The target was a SAM-dependent methyltransferase from Pseudonocardiaceae, possibly a single domain of the full protein, and the starting design was an 86-residue minibinder. All structures and binding outcomes described here were predicted from modeled complexes, and none was measured.

Target sequence: MSQQTNWVPTSVDLEKPSAARAYDYLLGGNHNFAVDREFVDKLLLVQPEVKRFALMNRAFMRRAVLFMIERGIRQFLDLGSGIPTVGNVHEIAQAVDPASRVVYVDNEHVAVAHSQLILENNENAAMVHADITKPGLVLNDQVTGRLLDLTEPVGILAITIGHYILDEHDPAGVFAAYRDAVPSGSYLTLTHLTDDFAEQSVLTEAMKSSQNQVVARTKAQVLGLVGEYELVEPGLVTTSQWRPERADEAHPESEDGLYAGVARKG

Starting design: GGGDRDRERDRLERRLRALKVKNRRLIALFVQLLQEYARLSAGEESDDEEDKRRRERYMDELKRLADELIDVMREIMEVKRQLRRL

Here is the predicted structure of the unmutated complex.
Amino acid sequence: MSQQTNWVPTSVDLEKPSAARAYDYLLGGNHNFAVDREFVDKLLLVQPEVKRFALMNRAFMRRAVLFMIERGIRQFLDLGSGIPTVGNVHEIAQAVDPASRVVYVDNEHVAVAHSQLILENNENAAMVHADITKPGLVLNDQVTGRLLDLTEPVGILAITIGHYILDEHDPAGVFAAYRDAVPSGSYLTLTHLTDDFAEQSVLTEAMKSSQNQVVARTKAQVLGLVGEYELVEPGLVTTSQWRPERADEAHPESEDGLYAGVARKG
Amino acid sequence: GGGDRDRERDRLERRLRALKVKNRRLIALFVQLLQEYARLSAGEESDDEEDKRRRERYMDELKRLADELIDVMREIMEVKRQLRRL
């Protein structure tokens, strides 16, 4: 703790919590500040289940990445990738095939800085510092062009990121732009906050004082983001219900706040 | 008959609106206190007992509001479930 000052980017806002740093704290990570931890600790007084949502979301991501690998996907675009923890996309994919390629995209300064450090000796994975709501900046980045062959199938990940794209920024259009940039046989994997099963109003209102506003969406609205992709069975369900490794790992939808789905471009 | 179902729906919808108003008010208070607690904690390392008592008082109020919010949110979801059954 006392020797962390040199790794903190000079542009980090220490007065307002950020979604990426709050999420890091929820997962037990070390790349967060007092402002993030106090925000989360107080939120958990009202919504202790938010910690469970984060853990189930991370577990779903692993299952979805393995599913895409089984379908032959060897290159991934991870939109809003966040601060690295254990079980990162490149670790999962490169354990199966070391030549697998991963482009991480985030605009949160700590997430970018730590990803760059972790990836500096990985020739097949890199971070793009960009706003995902501007797909041209992501897709035309030199790193993207070096690592991804967009004429071959891509696994696009949008894990807990769509709920940060407010309606005024046309989230369906953003998702469509990434869909249109990849060939048939590509996949979209997404998770999204919902208030279909529990009130999320404390979380969404509290986040207005942070660096990142968040919106909960209904199933129908999240299906609108999936758009023209074809959902893989079981469709859009909660995170623990999407192809659990063991039947007893699936929980009632009332115990989750996130929709999850994997969808194929036909 | 059908008139009874309509009156019950109206009753539940009025209840839901009242709960949502209460919920918004409680959330506003909770967020305000959360912000004040964060400001107090970030700007001060005081060794006096008054600052410690202020922080404890804010925390106690946050916990009280959290309990009330949990109850209101649970009741909102119950009323929504009853409306779906009609």

The binder laid two helices across a site formed mainly by two target helices and an adjoining loop. On the binder's first helix, Asn23 hydrogen-bonded to target Ser201, while Ile27 and Val31 together covered target Ser201, Val202, Glu205 and Ala206. Binder Phe30 rested on target Val46, and binder Leu34 and Tyr37 lay against target Lys42.

On the second helix, Met59 and Leu62 also met target Lys42, and Lys63, Ala66, Leu69 and Ile70 lined the hydrophobic patch of target Leu45, Val46 and Val202. Binder Met73, Ile76 and Met77 reached the target loop from Phe197 to Glu199, where binder Lys80 formed a salt bridge with Glu199.

Each candidate was made from, and compared with, the best design so far, termed the reference.

## Candidate 1: M73R

The M73R candidate's affinity for the target was estimated to be lower than that of the starting design, which remained the reference. Met73, on the binder's second helix, had packed against target Glu199 and Val202. Arginine could in principle pair with the glutamate, but the candidate could not be placed reliably on the target. Putting a charge beside the nonpolar Val202 may have cost more than any such pairing returned.

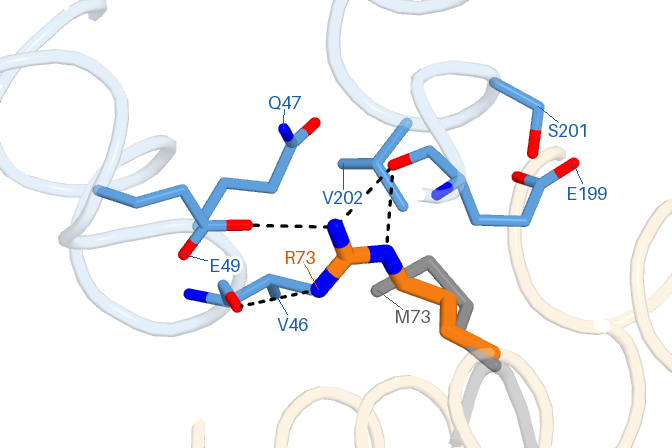
M73R near target Val46, Glu199 and Val202, with the old side chain in gray, the new one in orange and target residues in blue. Here and below, any dashes link polar atoms that lie close in one sampled model; the text counts only contacts that most of the models share.

## Candidate 2: Q35Y

The binder's first helix was modified by Q35Y, and its predicted affinity rose. Gln35 had only grazed target Ser209. Tyrosine packed against target Pro17, Phe39 and Ser209 and hydrogen-bonded to the backbone of target Ala206. The gain probably came from laying a rigid ring on unused nonpolar surface while also supplying a hydrogen-bonding group. This candidate became the reference.

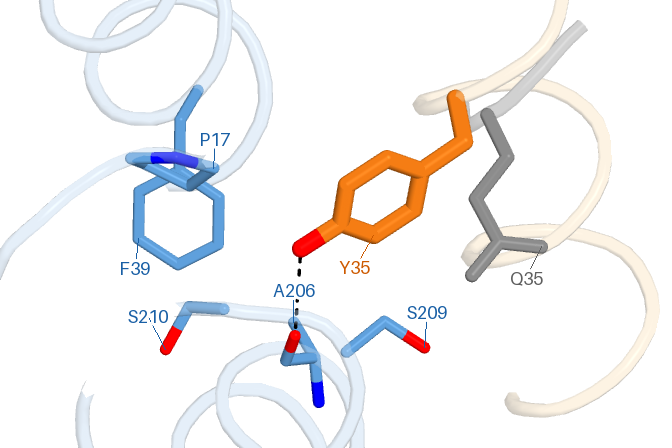
Q35Y with target Pro17, Phe39, Ala206 and Ser209.

## Candidate 3: I70H

The second-helix mutation I70H was predicted to leave binding essentially unchanged. Ile70 had packed on target Val46, whereas the more polar histidine made only marginal contact with it. This suggested that close packing from position 70 contributed little, perhaps because binder Phe30, Ala66 and Leu69 also covered that valine. The reference kept Ile70.

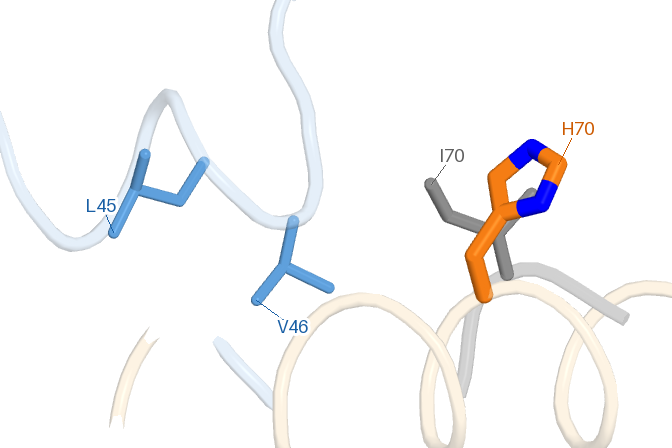
I70H beside target Leu45 and Val46.

## Candidate 4: K80R

The estimated affinity of the K80R candidate was close to that of the reference. Arginine preserved the salt bridge that Lys80, near the end of the binder's second helix, had formed with target Glu199, and added a hydrogen bond to the backbone of target Asp195. The extra bond brought no evident benefit, possibly because water competes well for polar groups at an interface edge. Lys80 was retained.

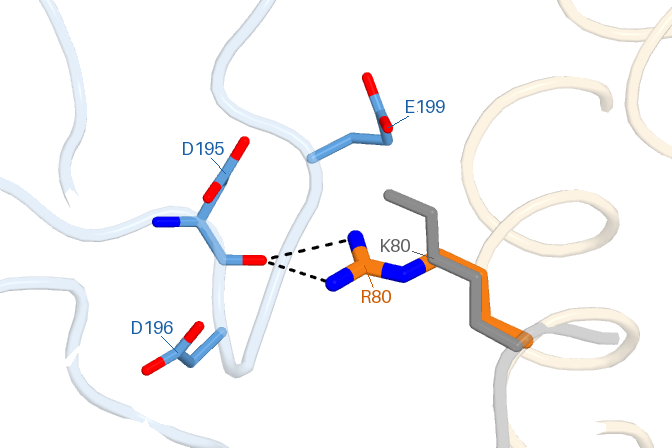
K80R with target Asp195, Asp196 and Glu199.

## Candidate 5: L34K

With L34K in the binder's first helix, predicted affinity fell sharply, and the mutation was discarded. In the reference, Leu34 packed against target Phe39 and Lys42, the latter of which offers a long hydrocarbon stem as well as a charged tip. No dependable binding mode emerged for the candidate. The new lysine would presumably have brought like charges together while spoiling a hydrophobic contact.

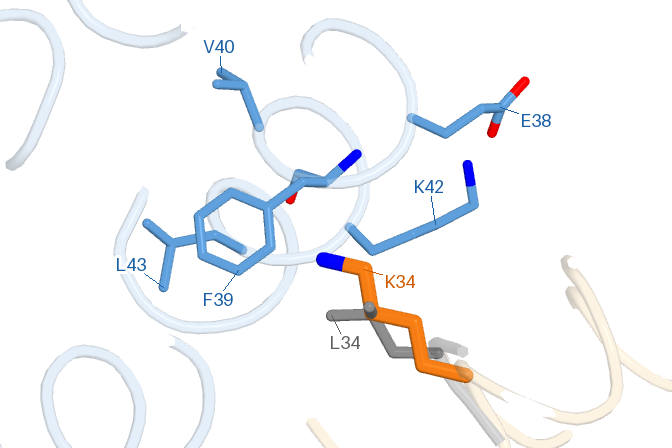
L34K, laid onto the earlier design's pose, near target Glu38, Phe39 and Lys42.

## Candidate 6: L69P

Introducing L69P into the binder's second helix was predicted to weaken binding greatly. Leu69 had spanned target Val46 and Val202, linking the two target helices, and the position of the proline candidate on the target was uncertain. Proline lacks both leucine's reach and the backbone NH needed for helical hydrogen bonding, so lost packing, a distorted helix or both could have been responsible. Leu69 stayed in the reference.

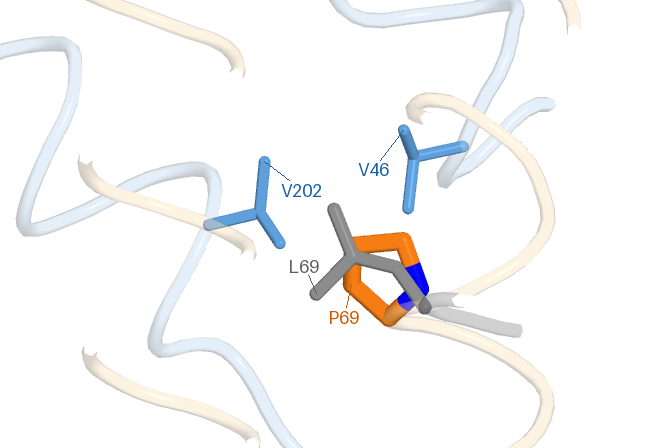
L69P, superimposed on the earlier design's pose, with target Val46 and Val202.

## Candidate 7: Y35F

The Y35F candidate was estimated to have lower affinity than the reference. Phenylalanine kept the packing of binder Tyr35 against target Pro17, Phe39 and Ser209, but lost the hydrogen bond to the backbone of target Ala206. Because the two residues differ only by a hydroxyl, the comparison suggested that this group contributed beyond the ring's packing. Tyr35 was kept.

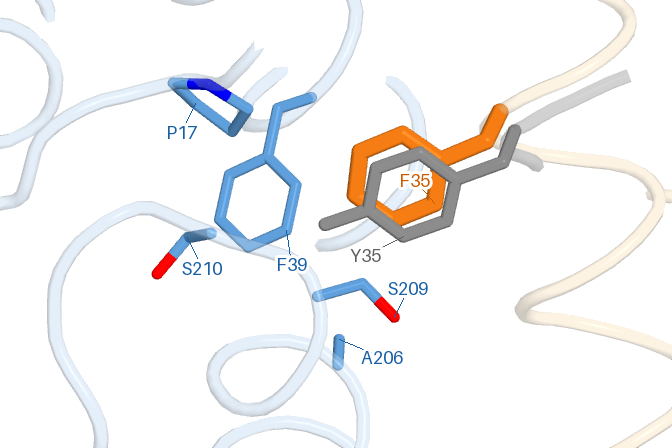
Y35F among target Pro17, Phe39, Ala206 and Ser209.

## Candidate 8: M59I

When the binder's second helix was modified by M59I, its computed affinity dropped steeply. Met59 had lain against target Lys42, and the isoleucine candidate was not modeled in any trustworthy orientation. Both residues are hydrophobic, so shape was the likelier cause: the shorter, β-branched isoleucine may have been unable to follow the lysine's stem as flexible methionine did. The reference was unchanged.

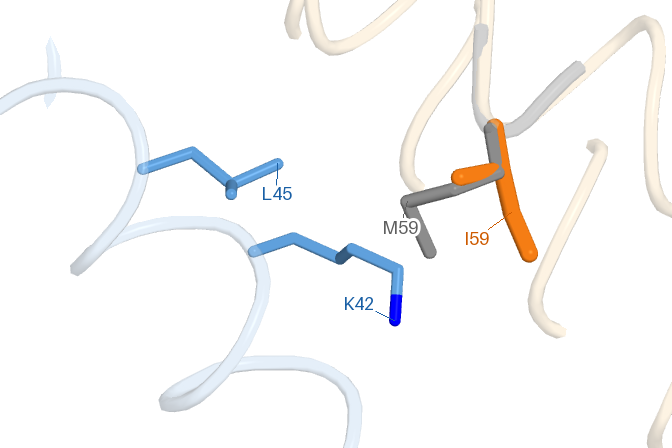
M59I near target Lys42 and Leu45.

## Candidate 9: M77Q

The mutation M77Q, in the binder's second helix, weakened predicted binding by a wide margin and was not carried forward. Met77 had packed on the target loop at Phe197, Ala198 and Glu199, but glutamine only brushed Phe197. The hydrogen bond from binder Asn23 to target Ser201 also disappeared. Glutamine is similar to methionine in length, so its polar amide was probably a poor match for this surface, and the loss may have loosened that end of the interface.

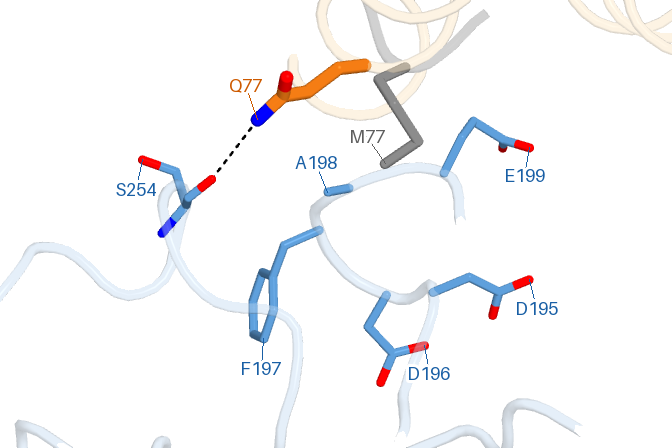
M77Q beside the target loop containing Phe197, Ala198 and Glu199.

## Candidate 10: L69V

The affinity estimated for the L69V candidate was far below that of the reference. Binder Leu69 had reached both target Val46 and Val202, and with valine the complex again could not be modeled with confidence. Valine retains the backbone NH that proline lacks, so proline's backbone disruption was not needed for a large loss here. Both results were consistent with a need for leucine's reach, although valine is also less favorable in helices. Leu69 was retained.

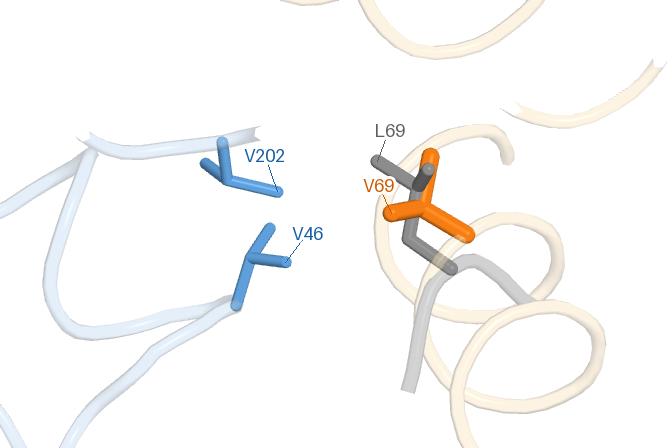
L69V with target Val46 and Val202.

## Candidate 11: A38V

Modification of the binder's first helix by A38V raised its predicted affinity. Binder Ala38 had made scant contact with target Glu38, whereas the larger valine packed against both that residue and target Val35. The added methyl groups probably filled spare room at the edge of the site, enough to outweigh the accompanying loss of a contact between binder Phe30 and target Lys42. This candidate, carrying Q35Y/A38V, became the reference.

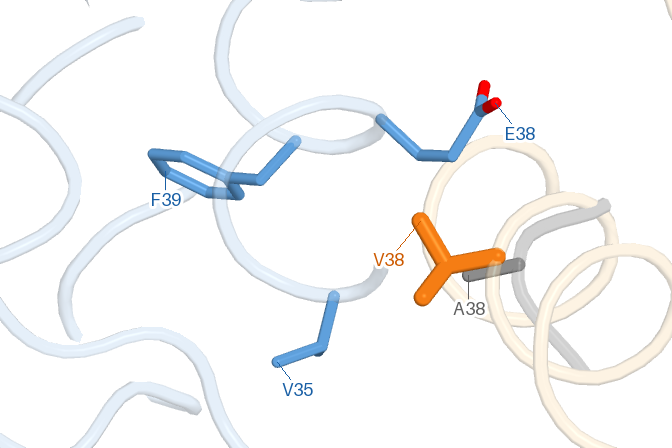
A38V with target Val35, Glu38 and Phe39.

## Candidate 12: K63L

The second-helix mutation K63L was predicted to weaken binding severely. Binder Lys63 had packed on target Leu45, which might seem a natural partner for another leucine, yet the candidate had no well-defined placement on the target. The contacts did not explain this result. Lysine may have suited a partly exposed position by offering a nonpolar stem and a water-facing tip, and it remained in the reference.

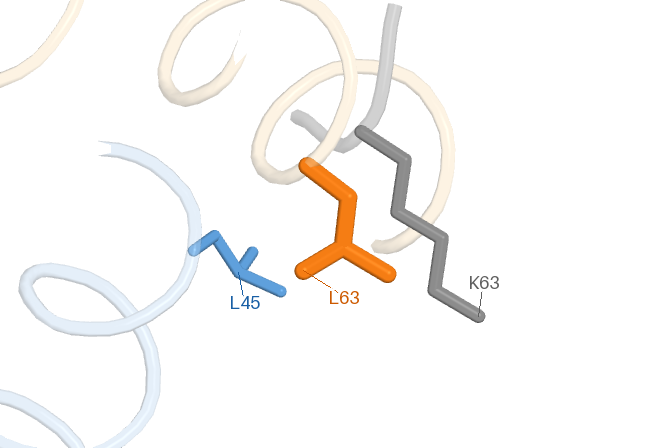
K63L, overlaid on the earlier design's pose, next to target Leu45.

## Candidate 13: I27V

The I27V candidate's affinity was estimated to exceed that of the reference. Valine, on the binder's first helix, packed against target Ser201, Val202 and Glu205, just as isoleucine had, so the contacts gave no clear reason for the gain. Removing a methyl group may have eased a tight fit against the target helix. I27V was added to the reference.

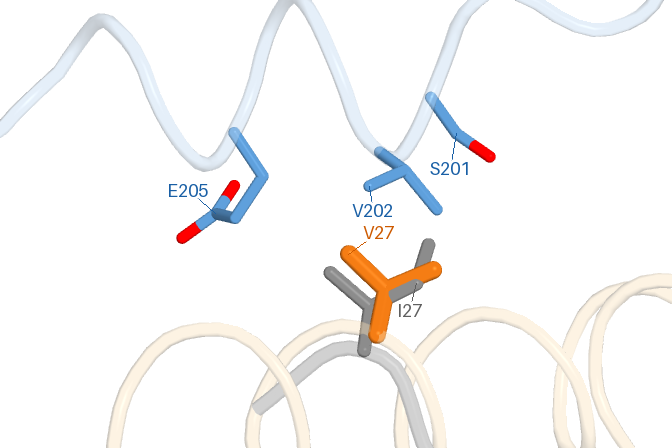
I27V against target Ser201, Val202 and Glu205.

## Candidate 14: N23Y

With N23Y in the binder's first helix, modeled affinity fell substantially. Tyrosine exchanged the hydrogen bond from Asn23 to target Ser201 for packing on target Glu199 and Ser201. The binder's second helix also lost contacts: Lys63 with target Leu45, Leu69 with target Val202, and Met73 with target Gln47. These distant changes suggested that the bulky ring had shifted the binder as a whole. The mutation was not adopted.

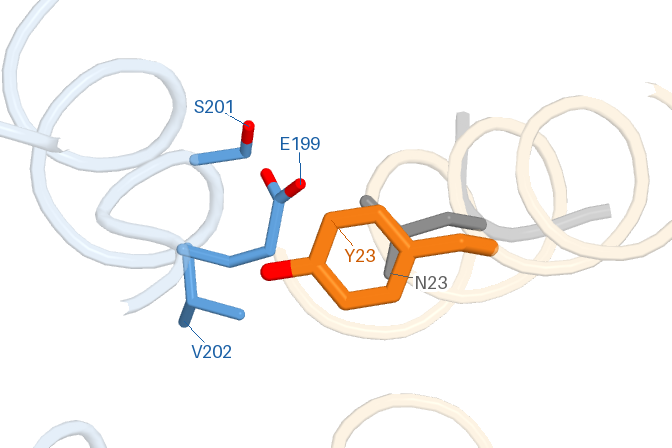
N23Y near target Glu199, Ser201 and Val202.

## Best design and preferences of the target

The best design carried I27V/Q35Y/A38V and was predicted to bind far more strongly than the starting design, with a confidently modeled interface.

Final design: GGGDRDRERDRLERRLRALKVKNRRLVALFVQLLYEYVRLSAGEESDDEEDKRRRERYMDELKRLADELIDVMREIMEVKRQLRRL

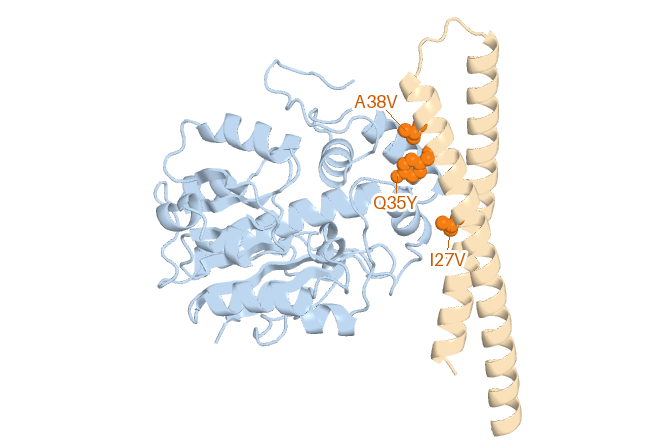
The whole final complex, with the target in pale blue, the binder in pale orange and the side chains that differ from the start as orange spheres.

In this model, binder Tyr35 hydrogen-bonded to the backbone of target Ser210 as well as Ala206, binder Ser41 joined Val38 against target Glu38, and binder Phe30 again touched target Lys42.

On the binder's first helix, the predictions favored a small hydrogen-bonding residue at position 23 facing target Ser201, compact valines at 27 and 38, and leucine at 34 against target Phe39 and Lys42. At position 35 they favored tyrosine, with its ring on target Pro17 and Phe39 and its hydroxyl bonded to the target backbone.

On the second helix, they favored flexible methionines at 59, 73 and 77, leucine at 69 between target Val46 and Val202, and lysine at 63 beside target Leu45. Position 70 tolerated histidine, and either lysine or arginine served at 80 opposite target Glu199.

The predictions disfavored charged or polar replacements at binder positions 34, 73 and 77, shorter side chains at 59 and 69, proline at 69, and a bulky ring at 23. Added hydrophobicity was not enough in itself, as leucine at 63 and phenylalanine at 35 showed. The favored side chains matched the shape of the local target surface and kept the hydrogen bonds to target Ser201 and Ala206.